The target is a phosphopantetheine attachment site protein from Alphaproteobacteria, possibly a single domain of a larger chain. The site in question combines helical surface, rich in acidic residues, with a largely polar loop.

Target sequence: MPAHDLTPRRCWDALLEAVTEILDDLGEEPGDMTRQTQINADLGLSSVEAIHLAITLENRLHIALRFEDLAVRDGDYVDDLALGEIHDFVLKSADIAVEAE

The binder is an antibody Fv, and its starting sequence is: VH: EVQLVESGGGLVQPGGSLRLSCAASGYTFSNHDINWVRQAPGKGLEWVGWINPRSGRTTYAADFKRRFTFSLDTSKSTAYLQMNSLRAEDTAVYYCAKRMSGEYFSNTAFAVWGQGTLVTVSS VL: DIQLTQSPSSLSASVGDRVTITCSASQDIDEDLNWYQQKPGKAPKVLIYFASDLYSGVPSRFSGSGSGTDFTLTISSLQPEDFATYYCQQTFDTPWTFGQGTKVEIK

Here is the predicted structure of the unmutated complex.
């Protein structure tokens, strides 16, 4: 998918589809997902699944994601990530401007 | 049929406590957050917060987090709102609400609401 | 907190009129805005989600538009059952907030 076709909504949908696919591979239903949903505390995803998620998003959105910029703060891995944080990171990494409003 | 039914409202004095119930039916309880929304007489809607039935995690609007507590009884598919140190301004109809089913990738609109239960805080 | 300001606060209209209600957010909320209808003594009912998507069973005379900070609910031809109060709601960041409401009354 060319970068000029990416919108905040399309990136959000891609994120939820990727999370849902990972959960399905683990035999789990996703339940409700919001910007506040935490991938570990709410969805039970480990750091391994978080790396898988990043790779999946890179492949589906045709963008480069620097996982360490998302997952590492002050030299340590973060405890958890909210879906909203991941979405914001995807938008920043894709250099997506908000569509004309 | 998906339903939410609130109960437990009534008259209570300032400083008192009251527990509201939200009984859910017609869907997999653990799949959807239960949101609490209140409406003072003649006023608009105010989000109180939500509880995730799977993880037990909660989020409260700041005005409520010291006095209100969400909890669950998953065996009864029921959510609870414990209200303490009640004030006159807590007088409102209290609703529970849930989002649309998963066909919309967990969009955030409240598609199912209970009928509401009135809490009156008065001397 | 994200404030939502609806305009107008109330309006009077006749059956058949085109009615437009706006909702302005204090910050960019993408398309994370919903519209509800509420009649006296009843719970709200969702009309529109994600700014522009019509909820199942809602008449096609209702439509929503906008993104970012400025959103509009339109009723193309007002019907007798549409006299109600309308609320916008953002679900971008907690606390999730509602607009103050717009009351649509018969003229």
């Amino acid at each position: 998918m060319p970068a000029h076709d990416l919108t905040p909504r399309r990136c959000w949908d891609a994120l939820l589809e990727a999370v849902t696919e990972i959960l399905d591979d683990l035999g789990e239903e996703p339940g409700d997902m919001t910007r506040q949903t935490q991938i570990n505390a709410d969805l039970g995803l480990s750091s391994v699944e978080a790396i898988h998620l990043a790779i999946t998003l890179e492949n589906r959105l045709h963008i480069a994601l620097r996982f360490e910029d998302l997952a590492v703060r002050d030299g340590d891995y973060v405890d958890d990530l909210a879906l909203g944080e991941i979405h914001d990171f995807v938008l920043k990494s894709a250099d997506i401007a908000v569509e004309a409003e | 049929e998906v339903q939410l039914v609130e109960s437990g409202g009534g008259l209570v004095q300032p400083g008192g406590s009251l527990r509201l119930s939200c009984a859910a039916s017609g869907y997999t309880f653990s799949n959807h957050d239960i949101n609490w929304v209140r409406q003072a007489p003649g006023k608009g809607l105010e989000w109180v917060g939500w509880i995730n039935p799977r993880s037990g995690r909660t989020t409260y609007a700041a005005d409520f987090k010291r006095r209100f507590t969400f909890s669950l009884d998953t065996s009864k598919s029921t959510a609870y709102l414990q209200m303490n140190s009640l004030r006159a301004e807590d007088t409102a109809v209290y609703y529970c609400a849930k989002r649309m089913s998963g066909e919309y990738f967990s969009n955030t609109a409240f598609a199912v609401w209970g009928q509401g239960t009135l809490v009156t805080v008065s001397s | 907190d994200i404030q939502l300001t609806q305009s107008p606060s109330s309006l009077s209209a006749s059956v058949g009129d085109r009615v437009t209600i706006t909702c302005s957010a204090s910050q960019d909320i993408d398309e994370d805005l919903n519209w509800y209808q509420q009649k006296p003594g009843k719970a709200p009912k969702v009309l529109i989600y994600f700014a522009s998507d019509l909820y199942s069973g809602v008449p096609s005379r209702f439509s929503g538009s906008g993104s970012g900070t400025d959103f509009t609910l339109t009723i193309s031809s007002l019907q007798p059952e549409d006299f109600a109060t309308y609320y916008c709601q953002q679900t971008f960041d907690t606390p999730w907030t509602f607009g103050q409401g717009t009351k649509v009354e018969i003229k």

Every structure and binding effect described here comes from computation, and none from experiment. Residues are numbered sequentially along each chain, not by an antibody scheme. Binder residues are marked VH or VL, and unmarked residue numbers belong to the target. Each design is built on, and compared with, the best so far, called the incumbent.

## Design 1

Problem: What follows from R to D at VH position 99, in CDR-H3?

Solution: The design comes out far behind in the prediction and is dropped. The arginine packs against target D32 and forms a salt bridge with it, whereas the variant cannot be placed reliably. Putting one carboxylate beside another probably causes repulsion.

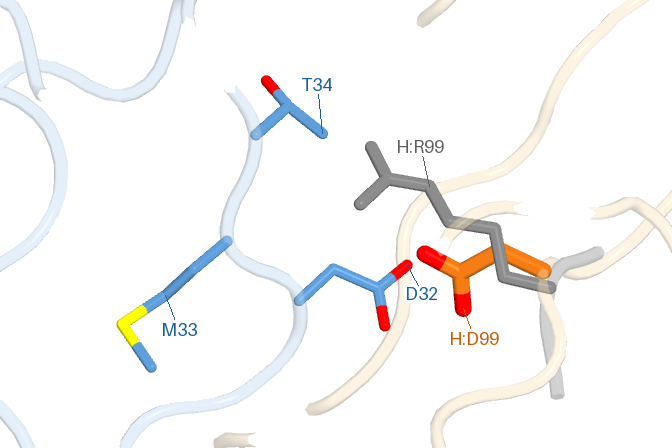
R to D at VH position 99 is overlaid on the earlier pose, with the old side chain gray, the new one orange and target D32, M33 and T34 blue. Dashes in these pictures mark polar contacts in a single prediction; the text follows the consensus of the predictions, so the two can differ.

## Design 2

Problem: How does F to A at VL position 92, in CDR-L3, fare?

Solution: It is predicted to be very damaging, so phenylalanine stays. VL F92 rests against target R35 and makes backbone hydrogen bonds to R35 and Q36. Alanine holds no lasting contact and the binder sits differently, suggesting that the ring helps seat this loop.

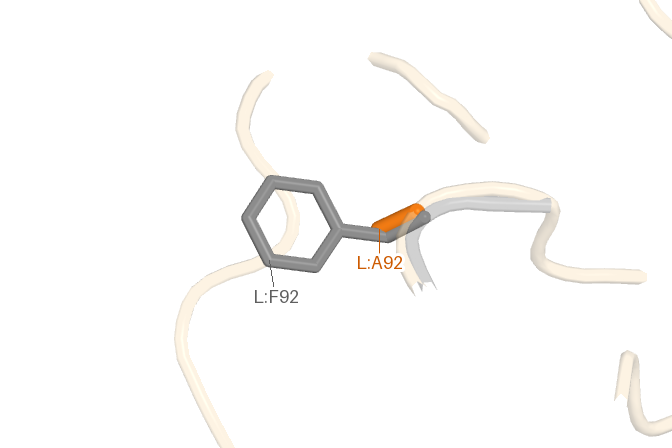
F to A at VL position 92 is shown with the old binder overlaid on the new pose.

## Design 3

Problem: What is the effect of H to N at VH position 32, in CDR-H1?

Solution: The design scores level with the incumbent, which is retained. Asparagine, like histidine, packs against target D32 and hydrogen-bonds to it, so either polar group seems to serve. New contacts between VH Y104 and target D13 bring no evident benefit.

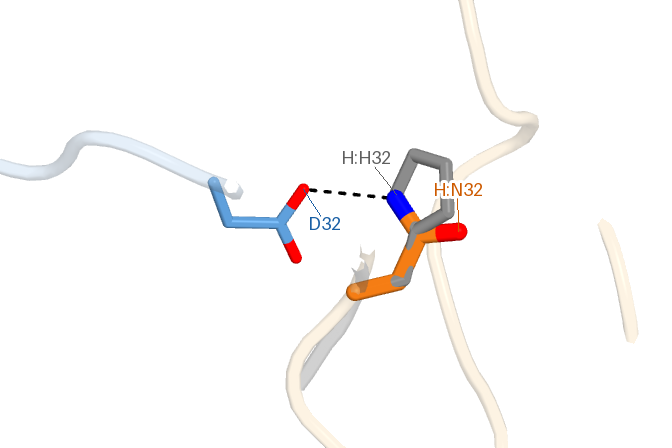
H to N at VH position 32 appears beside target D32.

## Design 4

Problem: Where does M to N at VH position 100, in CDR-H3, leave the design?

Solution: It comes out ahead in the prediction and becomes the incumbent. Neither side chain touches the target consistently, and VH R54 loses its hydrogen bond to the backbone of E29. The contacts do not explain the gain.

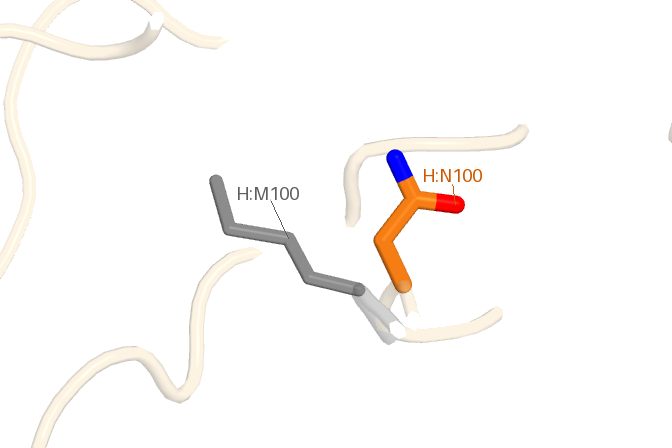
M to N at VH position 100 is shown, with no target residue near enough to draw.

## Design 5

Problem: What happens with S to M at VH position 106, in CDR-H3?

Solution: This design scores far below the incumbent and is discarded. Serine only grazes target R9, W12 and D13, while methionine packs against R9 and W12. Contacts also appear elsewhere, including a salt bridge from VH R99 to D32. More contact need not mean a better fit: the longer side chain may crowd the loop against the helix.

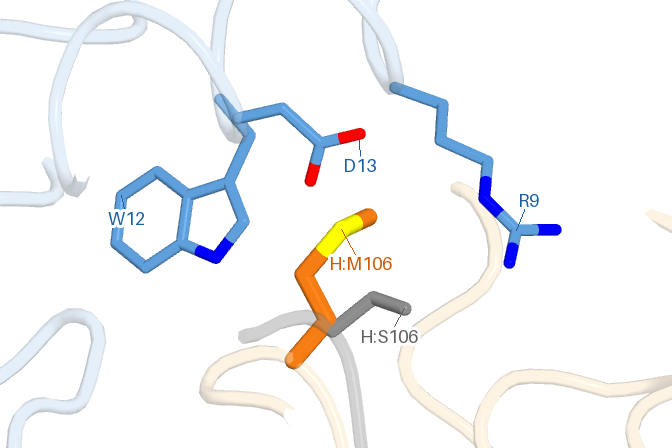
S to M at VH position 106 is drawn with target R9, W12 and D13.

## Design 6

Problem: How do N to D at VH position 31 and D to Q at VH position 33, both in CDR-H1, combine with T to W at VL position 91, in CDR-L3?

Solution: The set is predicted to be strongly damaging, and the incumbent stands. Both VH positions keep their backbone hydrogen bonds to target D32, and the glutamine replaces a like-charge approach with packing. Tryptophan lies against W12 and R35, where threonine only brushed R35. The new acid near D32 or the tryptophan's bulk might outweigh these gains, but neither is tested alone.

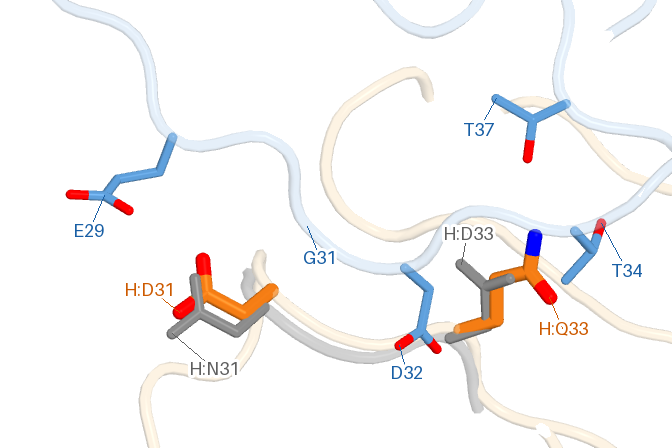
N to D at VH position 31 and D to Q at VH position 33 appear with target E29, G31, D32, T34 and T37.

## Design 7

Problem: What comes of D to F at VH position 33, D to N at VL position 30 in CDR-L1, and F to L at VL position 92?

Solution: The design falls far behind in the prediction and is not kept. Like-charge pairings with target D32 and D88 disappear, and the new phenylalanine packs against D32. Leucine still engages R35 but lacks the backbone hydrogen bond to Q36, while VH R99 loses its bond to the M33 backbone. A looser hold on the target loop is a plausible cause, though no single substitution can be blamed.

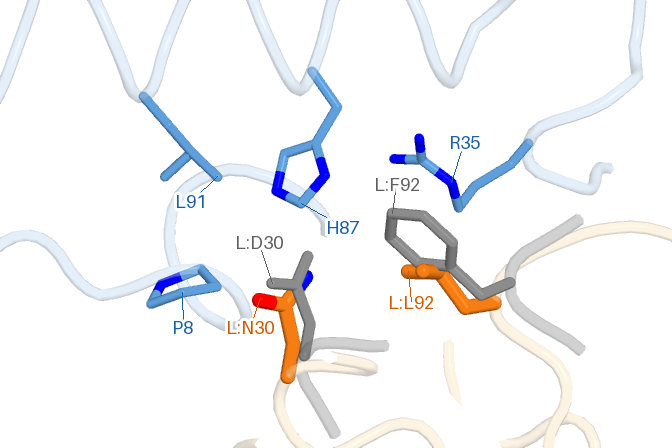
F to L at VL position 92 and D to N at VL position 30 appear with target P8, R35, H87 and L91.

## Design 8

Problem: How does S to G at VH position 55, in CDR-H2, fare alongside D to N at VL position 93 and T to N at VL position 94, in CDR-L3?

Solution: The combination scores below the incumbent and is dropped. Glycine has no hydroxyl, so serine's hydrogen bond to target D42 is lost. The VL contacts change little: position 93 remains marginal and position 94 still packs against Q36. The missing bond is the likeliest cause, although it is not isolated.

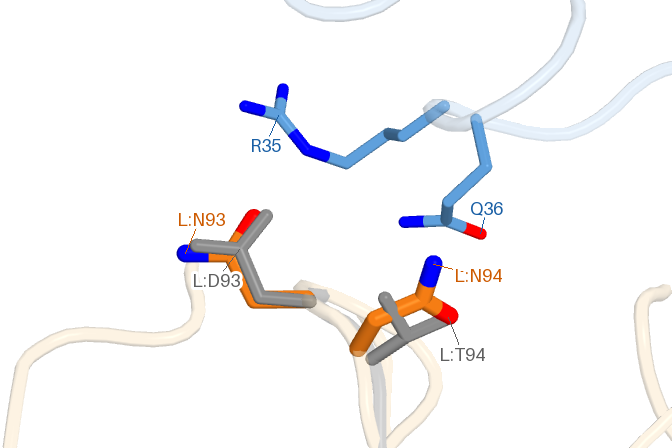
D to N at VL position 93 and T to N at VL position 94 are drawn with target R35 and Q36.

## Design 9

Problem: What results from D to T at VH position 33, S to G at VH position 55 and D to R at VL position 53, in CDR-L2?

Solution: The prediction puts this design far behind, leaving the incumbent in place. No dependable pose emerges, so only the old contacts offer clues. VH S55 hydrogen-bonds to target D42, and VL D53 forms a salt bridge with R9. Removing the first and turning the second into a pair of positive charges could undermine two separate parts of the interface.

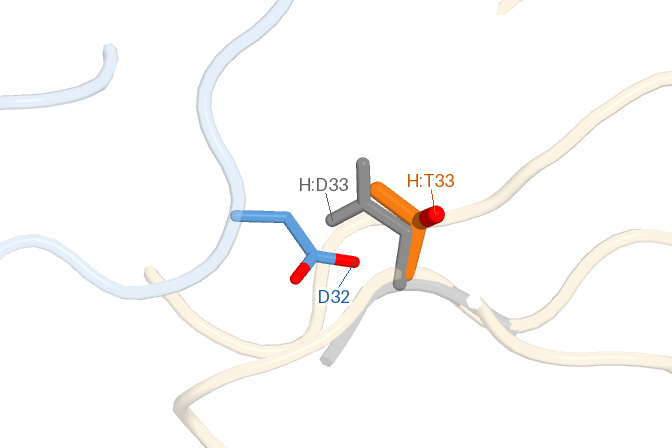
D to T at VH position 33 is overlaid on the earlier pose beside target D32.

## Design 10

Problem: What does F to L at VH position 105, in CDR-H3, do?

Solution: The substitution is predicted to be advantageous and is carried forward. Phenylalanine packs against target L16, E17 and M33, while leucine keeps only L16. VH R54 also regains its bond to the E29 backbone. A smaller aliphatic group may fit this helical patch more comfortably while preserving the hydrophobic contact.

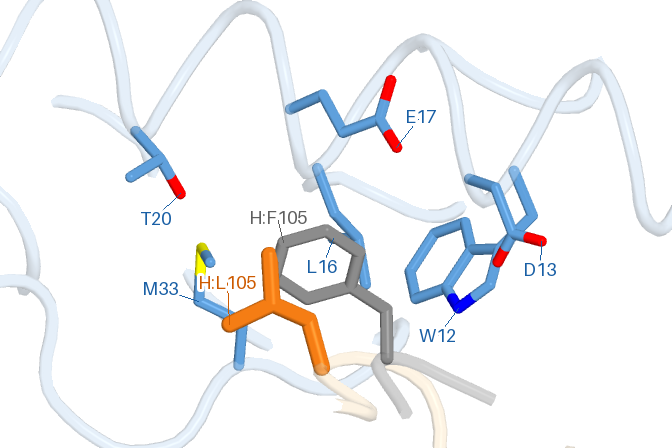
F to L at VH position 105 is shown among target W12, D13, L16, E17, T20 and M33.

## Design 11

Problem: How does R to L at VH position 99 compare?

Solution: It is predicted to be tolerated, with no clear gain, so the incumbent remains. Leucine keeps the packing against target D32 and gives up arginine's hydrogen bond to the M33 backbone. Positive charge thus appears dispensable in this background, suggesting that design 1 suffers mainly from introducing an acid.

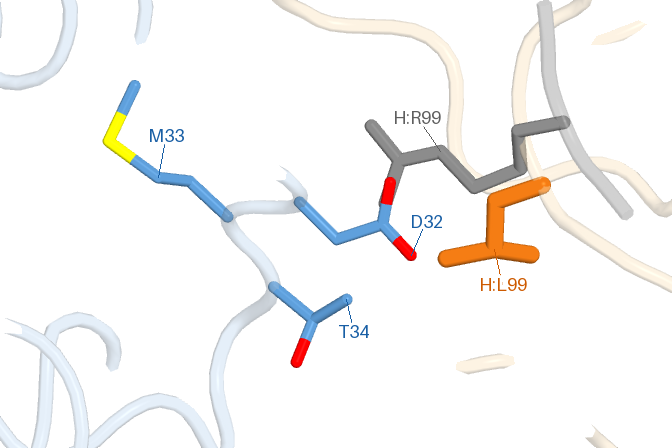
R to L at VH position 99 appears with target D32, M33 and T34.

## Design 12

Problem: In VL, what is the joint effect of D to Q at position 30, D to K at position 53 and F to S at position 92?

Solution: The design scores below the incumbent and is set aside. Glutamine gains packing against target P8, but lysine replaces the salt bridge to R9 with a like-charge approach, and serine hardly reaches R35. VL E31 takes up a salt bridge with R9, which may offset some of the loss. Either the lysine or the serine could account for the decline.

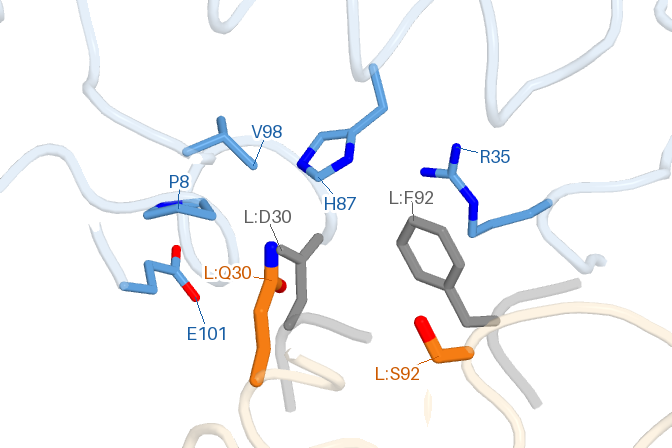
F to S at VL position 92 and D to Q at VL position 30 appear with target P8, R35, H87, V98 and E101.

## Design 13

Problem: What follows from R to H at VH position 54, in CDR-H2?

Solution: The prediction is essentially unchanged, and arginine is kept. Histidine loses the hydrogen bond to the backbone of target E29 and only skims E28 and D42. Meanwhile VH Y104 gains hydrogen bonds to R9 and D13. Either these compensate or the E29 bond matters little, as design 4 also suggests.

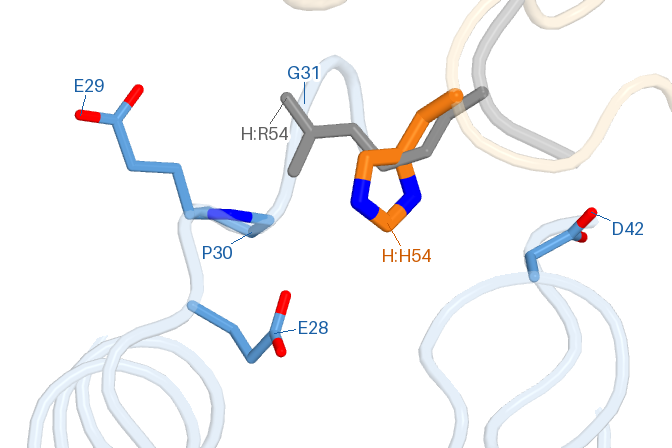
R to H at VH position 54 is drawn with target E28, E29, P30, G31 and D42.

## Design 14

Problem: How does S to L at VH position 106 fare?

Solution: It comes out behind in the prediction, so serine stays. In this incumbent the serine hydrogen-bonds to target D13. Leucine trades that for packing against R9 and W12, and VH R99 loses its bond to the M33 backbone. Taken with methionine in design 5, this points to a position suited to a small polar residue.

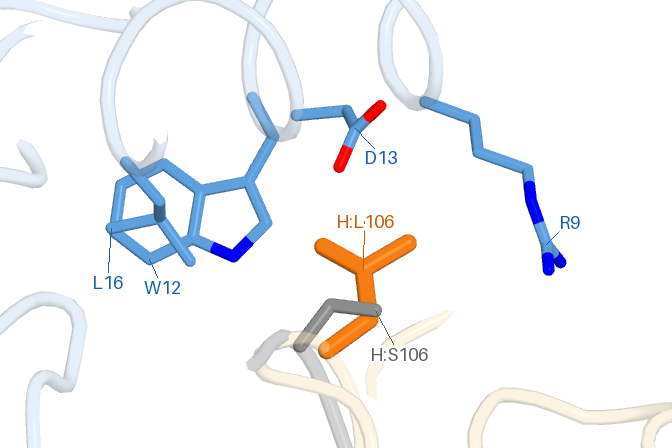
S to L at VH position 106 appears with target R9, W12, D13 and L16.

## Design 15

Problem: What does F to S at VL position 92 do on its own?

Solution: The substitution is predicted to be damaging and is not adopted. Serine keeps the backbone hydrogen bond to target Q36 but loses both the bond and the packing with R35. VL D28 also comes close to the like-charged target E99. As with alanine, the likely deficit is a broad ring for the arginine to lie against.

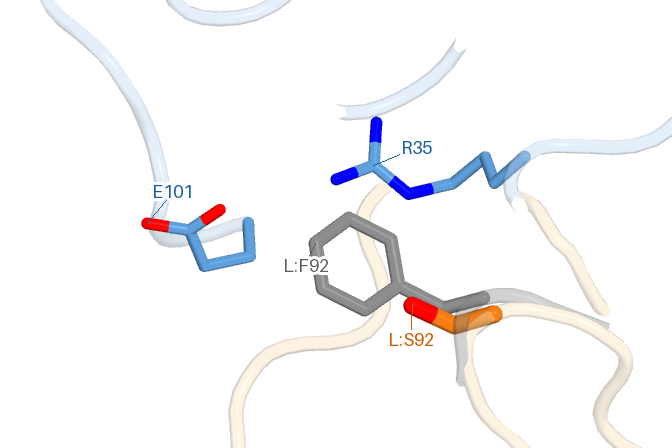
F to S at VL position 92 is shown with target R35 and E101.

## Design 16

Problem: What comes of D to Q at VH position 33, S to K at VH position 106 and T to S at VL position 94?

Solution: The design scores far below the incumbent and is discarded. The original residues contact target D32, D13 and Q36 respectively, but the variant's placement is too uncertain to read new contacts. A long lysine at VH position 106 would fit the earlier trouble with bulk there, although the other substitutions may contribute.

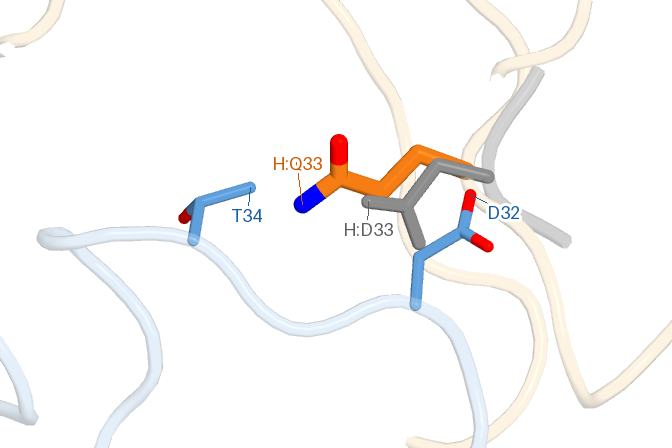
D to Q at VH position 33 is overlaid on the earlier pose near target D32 and T34.

## Design 17

Problem: What is the joint effect of W to N at VH position 50 in CDR-H2, R to M at VH position 99 and D to N at VL position 30?

Solution: The design comes out ahead in the prediction, and all three substitutions are kept. The tryptophan only brushes target T34 and Q36, and its replacement makes no lasting contact. Methionine gives up the M33 backbone bond but packs against both D32 and T34, while VL N30 settles against P8. Elsewhere, VH R57 gains contact with Q38, VH Y104 with E17 and VH L105 with D13. Closer packing may explain the gain, but the credit cannot be divided.

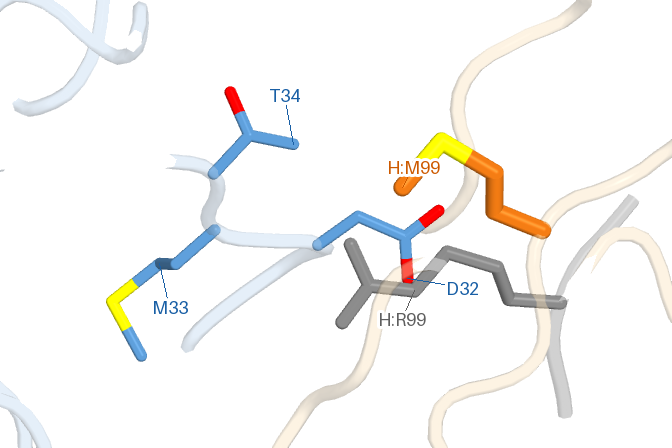
R to M at VH position 99 is drawn with target D32, M33 and T34.

## What the predictions favor

Design 17 is the best overall and scores far above the start. It carries W to N at VH position 50, R to M at VH position 99, M to N at VH position 100, F to L at VH position 105 and D to N at VL position 30.

Its sequence is: VH: EVQLVESGGGLVQPGGSLRLSCAASGYTFSNHDINWVRQAPGKGLEWVGNINPRSGRTTYAADFKRRFTFSLDTSKSTAYLQMNSLRAEDTAVYYCAKMNSGEYLSNTAFAVWGQGTLVTVSS VL: DIQLTQSPSSLSASVGDRVTITCSASQDINEDLNWYQQKPGKAPKVLIYFASDLYSGVPSRFSGSGSGTDFTLTISSLQPEDFATYYCQQTFDTPWTFGQGTKVEIK

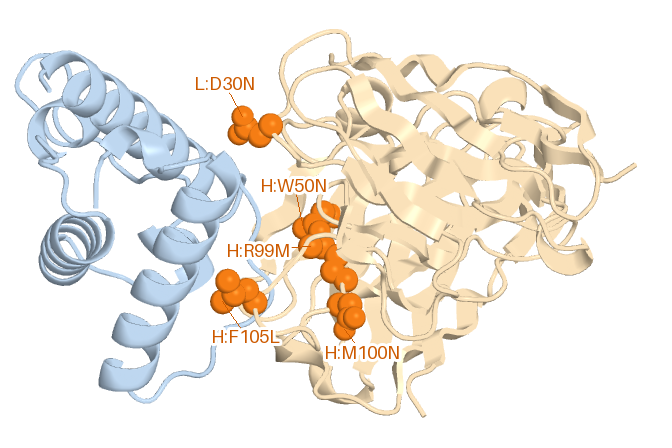
The whole final complex shows the target in pale blue and the binder in pale orange, with side chains that differ from the start as orange spheres.

Along the target loop, the predictions favor backbone hydrogen bonds supported by packing. VH N31 and VH D33 bond to D32, while an aromatic residue at VL position 92 lies against R35, with VL T94 and VL W96 covering Q36. VH position 99 accepts arginine or a sizeable hydrophobic side chain against D32, and VH position 32 takes histidine or asparagine.

On the helices, the favored arrangement has leucine at VH position 105 against L16 and a small polar serine at VH position 106. It keeps an acid at VL position 53 opposite R9, and a hydroxyl at VH position 55 and an arginine at VH position 57 around D42, though none of these is tested alone. Asparagine at VH position 100 is preferred to methionine for reasons the contacts leave open.

The predictions argue against an acid at VH position 99, bulk at VH position 106 and small residues at VL position 92. More tentatively, since the evidence comes from combined substitutions, they disfavor a positive charge at VL position 53, glycine at VH position 55 and replacing VH D33, despite its closeness to the like-charged target D32.